Minibinder mutations against 2-amino-4-hydroxy-6-hydroxymethyldihydropteridine pyrophosphokinase

The starting design was a 78-residue minibinder that laid a four-stranded sheet against a helix of 2-amino-4-hydroxy-6-hydroxymethyldihydropteridine pyrophosphokinase, a folate biosynthesis enzyme, here from Hyphomicrobiales. All structures and binding effects described here were computed, and none was measured.

Target sequence: MRVGFGLGSNLGDKPANIREALRLIEACGLARLDRVSRIYRTPPWGDLDQGDFANACAIGDTALAPYELLAAVKKIEADMGRAPTRRWGPRLIDVDILFLGDHAIDDPELTLPHKELFRRGFVLAPLAEIAPELELDGISMRAALAGADASGVRPWSDE

Starting design: RRLEMYTYTLEEDDYEAVFQIFVAPGDAAYILLMIYDKETGYQVFTDLNSYEVKDEEDLEEAFEKEKEEFRRFVEENR

Predicted structure:
């Protein structure tokens, strides 16, 4: 079943955190990834003292059921808390499930397709890079990006 | 049926366990165990297990297995 992931990091070595999460997604059997976007830099939301956010998207195939996948994603986020993160402290990585096949789920803990997807230029830009023809809710990712505010979203490696 | 998520905590010796229990449709449950060192607050262990759960007794049995895993961790890390 086709699966899409959104990855975000705003602490530590942000590109490295995203790459490690992608590695864990495959190593722990969540999915076999066949499309991985570049890492993007985005300005911080509302908090001027934070550095830029790093974001990426990946697409692949999973054999996990929706709730099994959610639990596995939560474990990856927990495992990557290996840096000295306290129980109530910030996480190094956020992993979102953007879609899972044709599933339509609207639960308190899981919404598929992800309910904020169409409002987030930092998701739409990497997703449209790797899957411009993908349709969610009848809208292609190319069209969704064109209708969204993605100003300030740039590829990370400006070296 | 919707996903139901429960969170339970237990403490033993220098450790606190947090159990996140995901009860899914189709006779399945998934339990994420996270163990924290109480003095530092750092996470020192995680594990995720899947269970076939048809009723509340099966869920209670799955949870008992997870609590046994925590007790085993504590014993091994005295």
């Amino acid at each position: 079943m086709r699966v899409g992931f959104g990855l975000g990091s705003n602490l530590g070595d942000k590109p490295a955190n995203i790459r490690e999460a992608l590695r864990l997604i495959e190593a722990c059997g969540l999915a076999r990834l066949d499309r991985v976007s570049r890492i993007y830099r985005t300005p911080p939301w509302g908090d001027l003292d934070q550095g830029d956010f790093a974001n990426a998207c990946a697409i692949g195939d999973t054999a996990l059921a929706p709730y099994e996948l959610l639990a596995a994603v939560k474990k990856i986020e927990a495992d990557m808390g290996r840096a000295p993160t306290r129980r109530w402290g910030p996480r190094l990585i956020d992993v979102d499930i953007l879609f899972l096949g044709d599933h339509a789920i609207d639960d308190p803990e899981l919404t598929l397709p992800h309910k904020e997807l169409f409002r987030r230029g930092f998701v739409l830009a990497p997703l449209a890079e790797i899957a411009p023809e993908l349709e969610l809710d009848g809208i292609s990712m190319r069209a969704a990006l064109a209708g969204a505010d993605a100003s300030g979203v740039r590829p990370w490696s400006d070296e | 049926r919707r996903l139901e998520m429960y969170t339970y905590t237990l403490e033993e010796d220098d450790y606190e366990a947090v159990f996140q229990i995901f009860v899914a449709p189709g006779d399945a449950a998934y339990i994420l165990l996270m163990i924290y060192d109480k003095e530092t607050g750092y996470q020192v262990f995680t594990d995720l297990n899947s269970y076939e759960v048809k009723d509340e007794e099966d869920l209670e049995e799955a949870f008992e297995k997870e609590k046994e895993e925590f007790r085993r961790f504590v014993e091994e890390n005295r």

Binder residues F22, A24, P25, Y30, L32, M34 and L48 covered the target helix from Y67 to A78, while Q43 and T46 hydrogen-bonded to its far end. On one flank, the binder's R2, L3 and M5 reached target D107, Y67 and E109. On the other, its E16, V18, Y36 and Y42 met target R87 and P84. Each step mutated the working design, meaning the best one so far, and was compared with it.

Step 1. A24P was predicted to be deleterious. The alanine, in binder strand 2, had packed against target Y67, and the mutant could not be placed confidently on the target. Proline lacks a backbone NH and restricts the chain, so it may have distorted the strand.

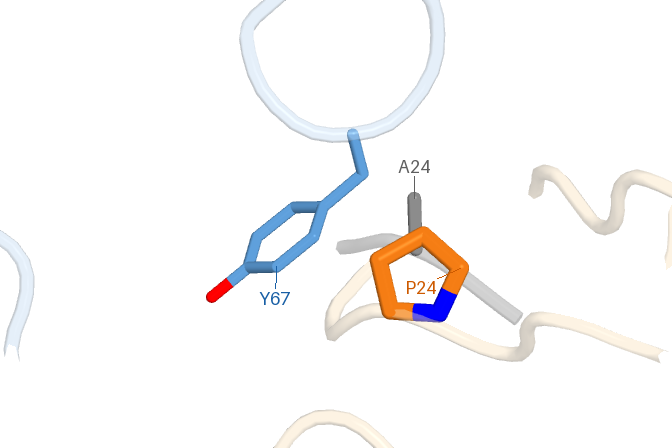
A24P beside target Y67, with the old side chain in gray, the new one in orange and target residues in blue. Here and below, any dashes link polar atoms that lie close in one sampled model; the text counts only contacts that most of the models share.

Step 2. A24P together with Q43M also had lower predicted affinity, and no reliable pose. Methionine cannot make the side-chain hydrogen bond that the binder's loop residue Q43 had made to the backbone of target A78. Since A24P was unfavorable alone, this said little about Q43M.

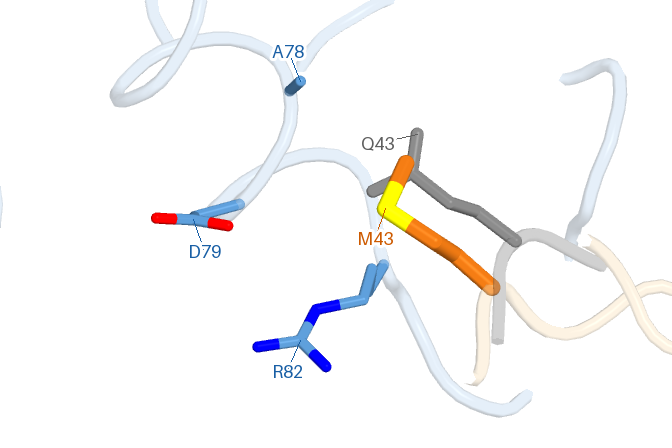
Q43M with target A78, D79 and R82.

Step 3. L3R with L48R gave a large predicted loss. L3, in the binder's N-terminal loop, had touched target Y67 and made a backbone hydrogen bond to D107, while L48 in strand 4 had rested on target A71, A72 and K75. The mutant's placement was uncertain. Both mutations put charge into nonpolar contacts, and K75 might have repelled the arginine at 48, but either could have been responsible.

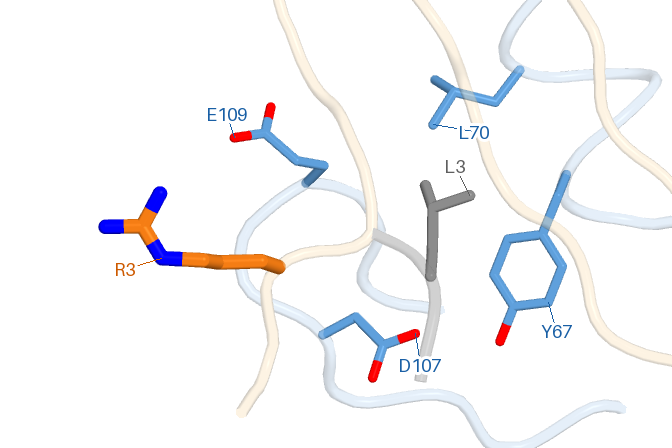
L3R, laid onto the earlier design's pose, with target Y67, L70, D107 and E109.

Step 4. L3I plus Q43R was expected to reduce affinity sharply. Isoleucine changed the shape of the side chain against target Y67, and arginine brought length and charge to the hydrogen-bonding site by target A78. With no dependable model of the complex, the cause remained open.

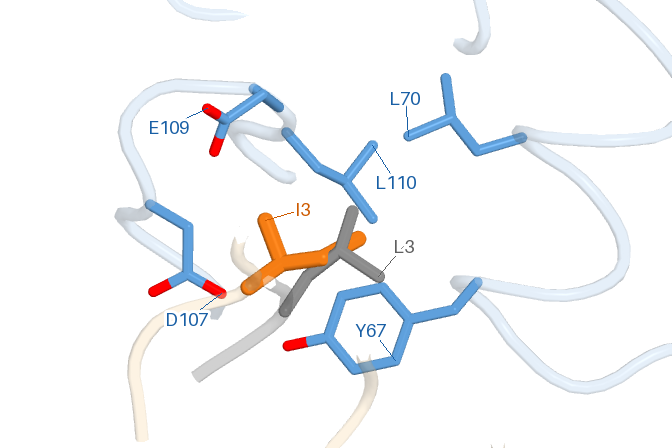
L3I with target Y67, L70, D107, E109 and L110.

Step 5. V18G and M34R together were far inferior by the score, again without a convincing pose. V18 in binder strand 2 had leaned on target R87, and M34 in strand 3 on target A78. Glycine tends to weaken a sheet, and an arginine at 34 would lie near target K74, so both were plausible causes.

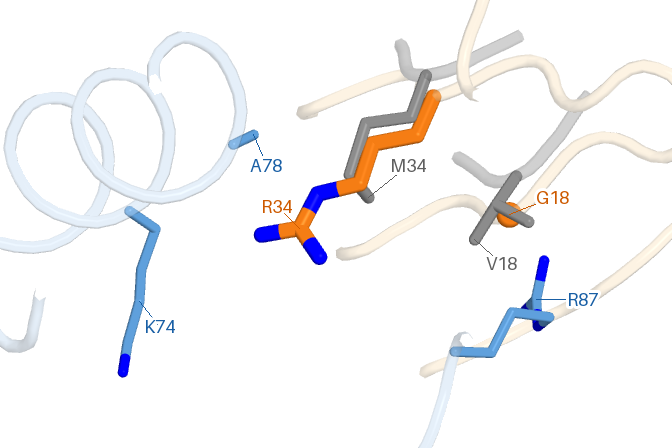
M34R and V18G with target K74, A78 and R87.

Step 6. F22M produced a large predicted gain and became the working design. The phenylalanine in strand 2 had contacted target L70, A71 and K74, and methionine kept only the latter two. Elsewhere, binder L3 gained contact with target E109, and binder M5 with target K74. A slimmer, flexible nonpolar side chain may have let the sheet settle against the helix better than a rigid ring did.

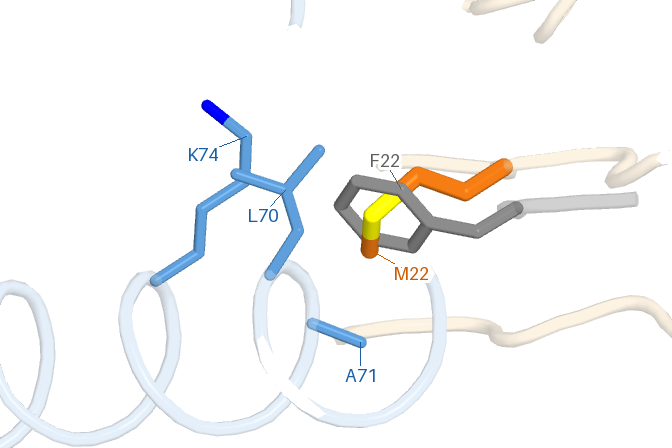
F22M with target L70, A71 and K74.

Step 7. Y36F with T46S was predicted to be beneficial, and both were carried forward. Binder Y36 in strand 3 by then only grazed target R87, and phenylalanine made no lasting contact. In strand 4, T46 had hydrogen-bonded to target D79, whereas serine bonded to both K75 and D79. Binder Q43 switched from the target's A78 backbone to D79, and L48 picked up target A72. The contacts pointed to the serine, although this step did not separate the mutations.

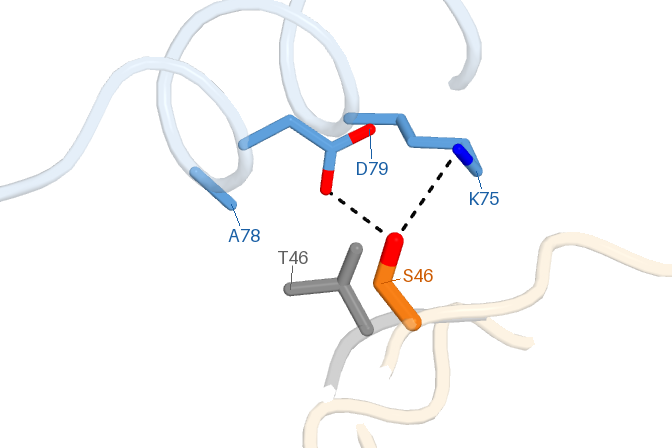
T46S with target K75, A78 and D79.

Step 8. Predicted affinity was much lower with M5H and Y30N. In binder strand 1, histidine replaced methionine's packing on target E109 with a hydrogen bond. In strand 3, Y30 had spanned target Y67, E68 and A71, but asparagine reached only A71. Binder Q43 also gained packing and a backbone hydrogen bond with target R82. The new polar contacts apparently did not make up for the lost packing, though neither mutation was tested alone.

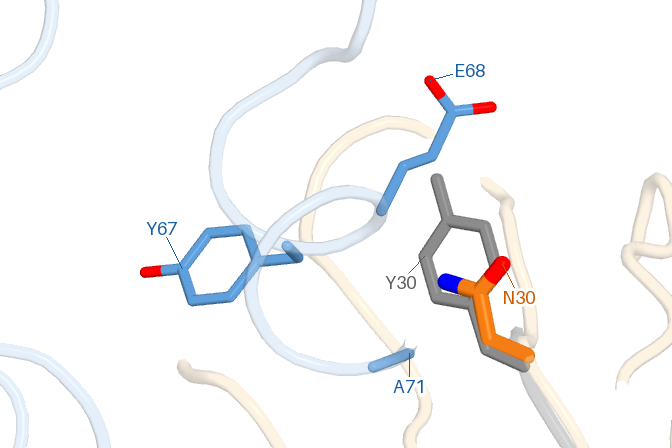
Y30N with target Y67, E68 and A71.

Step 9. M22A combined with P25Q was predicted to be strongly deleterious and left the binding pose in doubt. Alanine removed most of the side chain that had lain on target A71 and K74, and glutamine replaced the loop proline against target Y67. A cavity, a looser loop or both could have accounted for the loss.

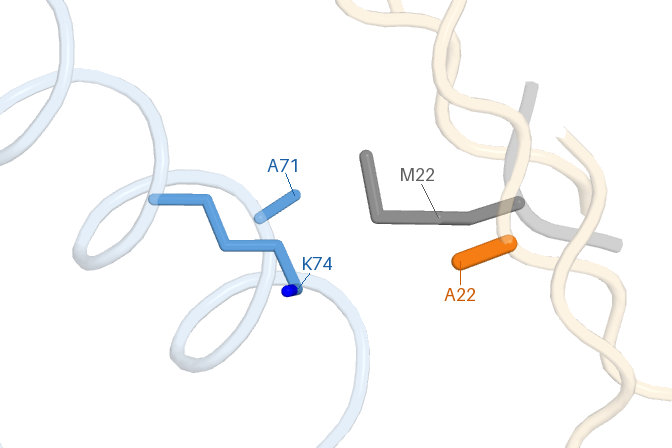
M22A with target A71 and K74.

Step 10. Y30F was predicted to be neutral, and the working design kept tyrosine. Phenylalanine covered the same target residues, Y67, E68 and A71, which suggested that the ring did the work and the hydroxyl was dispensable.

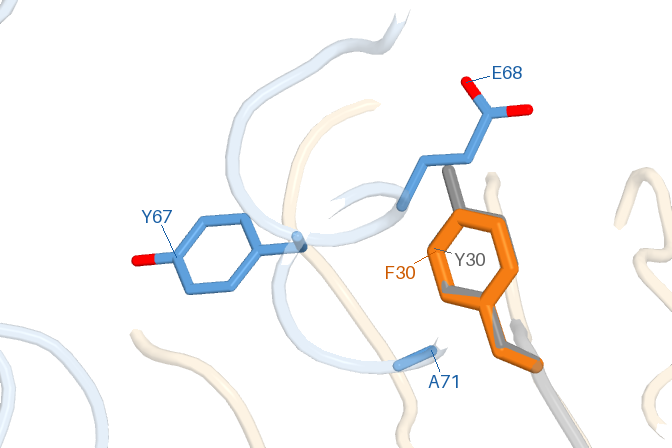
Y30F with target Y67, E68 and A71.

Step 11. The reversion S46T gave a predicted loss. Threonine merely packed on target K75, where serine had hydrogen-bonded to K75 and D79. Binder Q43 left target D79 for the A78 backbone, and L48 lost target A72. This isolated a preference for serine, perhaps because threonine's extra methyl group kept the hydroxyl from lining up with both partners.

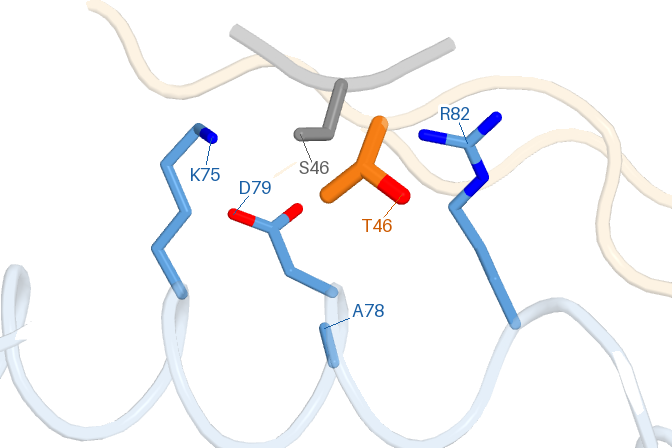
S46T with target K75, A78, D79 and R82.

Step 12. Q20L left predicted affinity about the same and was not kept. Both side chains at this strand 2 position only brushed target K74, so the added hydrophobicity probably had little to rest on. Binder M22 lost its own K74 contact at no evident cost.

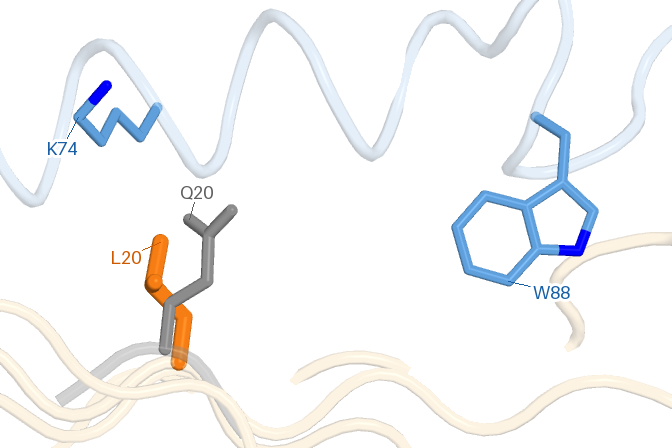
Q20L with target K74 and W88.

Step 13. E16H was level with the working design by the score and was set aside. The strand 2 glutamate no longer held its original salt bridge to target R87, or any persistent contact. Histidine packed against target W88, but this peripheral contact seemed to add little.

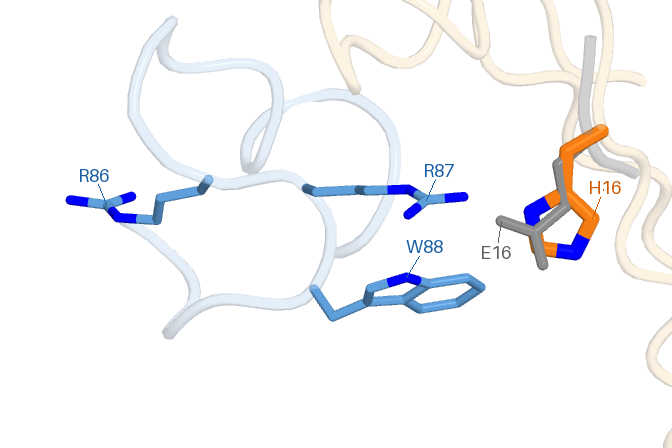
E16H with target R86, R87 and W88.

Step 14. G41A was expected to reduce affinity. The binder's loop glycine had scarcely reached target T85, whereas alanine packed on R86. Binder R2 also gained packing on target D107 and a hydrogen bond to the D106 backbone. These contacts did not explain the loss; the loop may have needed a backbone conformation that glycine adopts more easily.

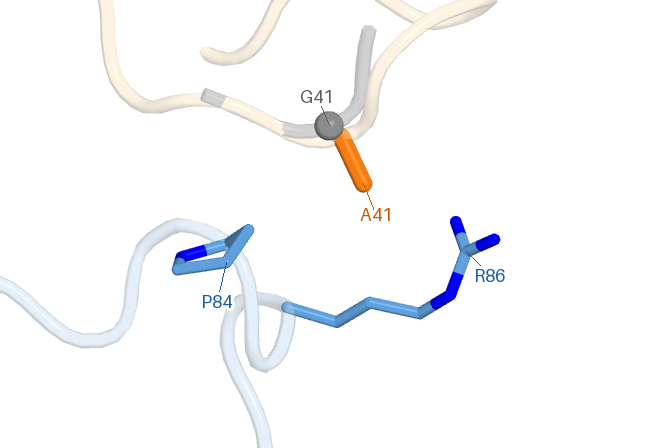
G41A with target P84 and R86.

Step 15. Y42T with S46A was a large predicted loss. The binder's loop tyrosine had packed on target P84, and threonine held no contact. Alanine at 46 had no hydroxyl for target K75 and D79. As in step 11, binder Q43 returned to the target's A78 backbone and L48 lost A72. That echo implicated the missing serine, but Y42T could have contributed too.

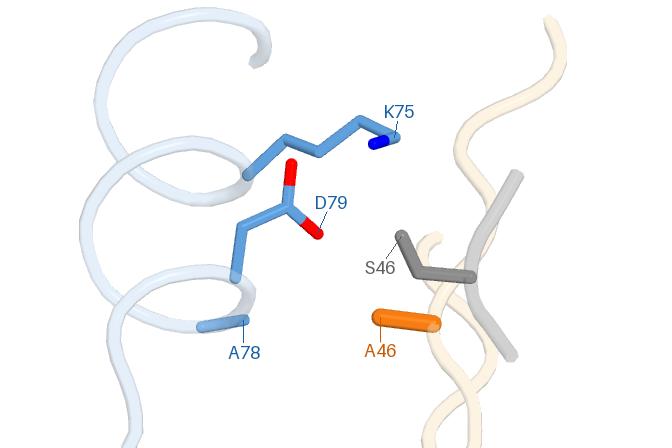
S46A with target K75, A78 and D79.

Step 16. R2M and L48W together were far inferior by the score. Methionine kept the binder's contact with target P108 but gave up the salt bridge to D107. Tryptophan added target E68 to leucine's contacts with A71, A72 and K75, while binder E16 and V18 gained packing on target R87 and W88, respectively. The lost charge pair, an oversized ring or both may have outweighed the extra contacts.

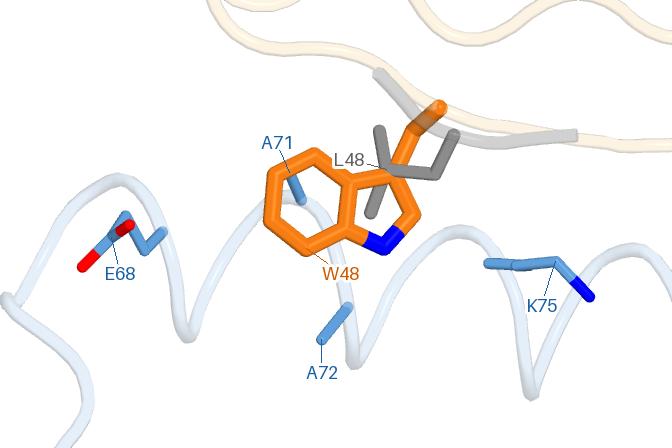
L48W with target E68, A71, A72 and K75.

Step 17. L3V with M22L was predicted to be neutral and was not adopted. Valine kept target Y67 but lost E109, and leucine at 22 touched target Y67 and L70 in place of A71 and K74. Both positions seemed to accept another aliphatic residue, though opposing effects could have cancelled.

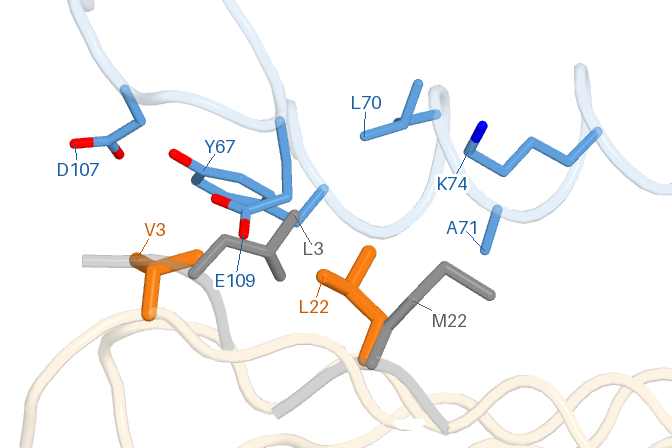
L3V and M22L with target Y67, L70, A71, K74, D107 and E109.

The best design overall came from step 7 and carried F22M, Y36F and T46S. Its predicted affinity was much higher than that of the starting design, and its interface was modelled with confidence.

Final design: RRLEMYTYTLEEDDYEAVFQIMVAPGDAAYILLMIFDKETGYQVFSDLNSYEVKDEEDLEEAFEKEKEEFRRFVEENR

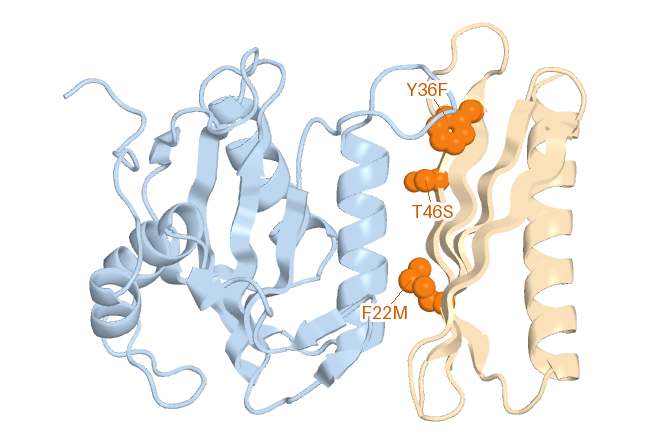
The final complex, with the target in pale blue, the binder in pale orange and the side chains that differ from the start as orange spheres.

The predictions favored a largely nonpolar sheet over the target helix, with polar contacts at its edges. Binder position 22, over target A71 and K74, did much better with methionine than phenylalanine, and leucine appeared tolerable. Position 30 accepted either tyrosine or phenylalanine across target Y67, E68 and A71. Binder L3, A24 and P25 surrounded target Y67, while L32, M34 and L48 covered the helix from A71 to A78. At the helix end, serine was preferred at 46, bonding to target K75 and D79 with binder Q43 alongside. The best design also kept R2 paired with target D107, M5 on E109 and Y42 on P84, although their separate contributions were not tested.

The predictions argued most directly against proline at binder position 24, alanine at 41, threonine at 46 and phenylalanine at 22. Arginine in the nonpolar contacts, smaller side chains at 30 or 42, alanine at 22 and tryptophan at 48 fared badly too, but were only seen alongside other mutations. New contacts with the target's R86 to W88 loop brought no predicted gain.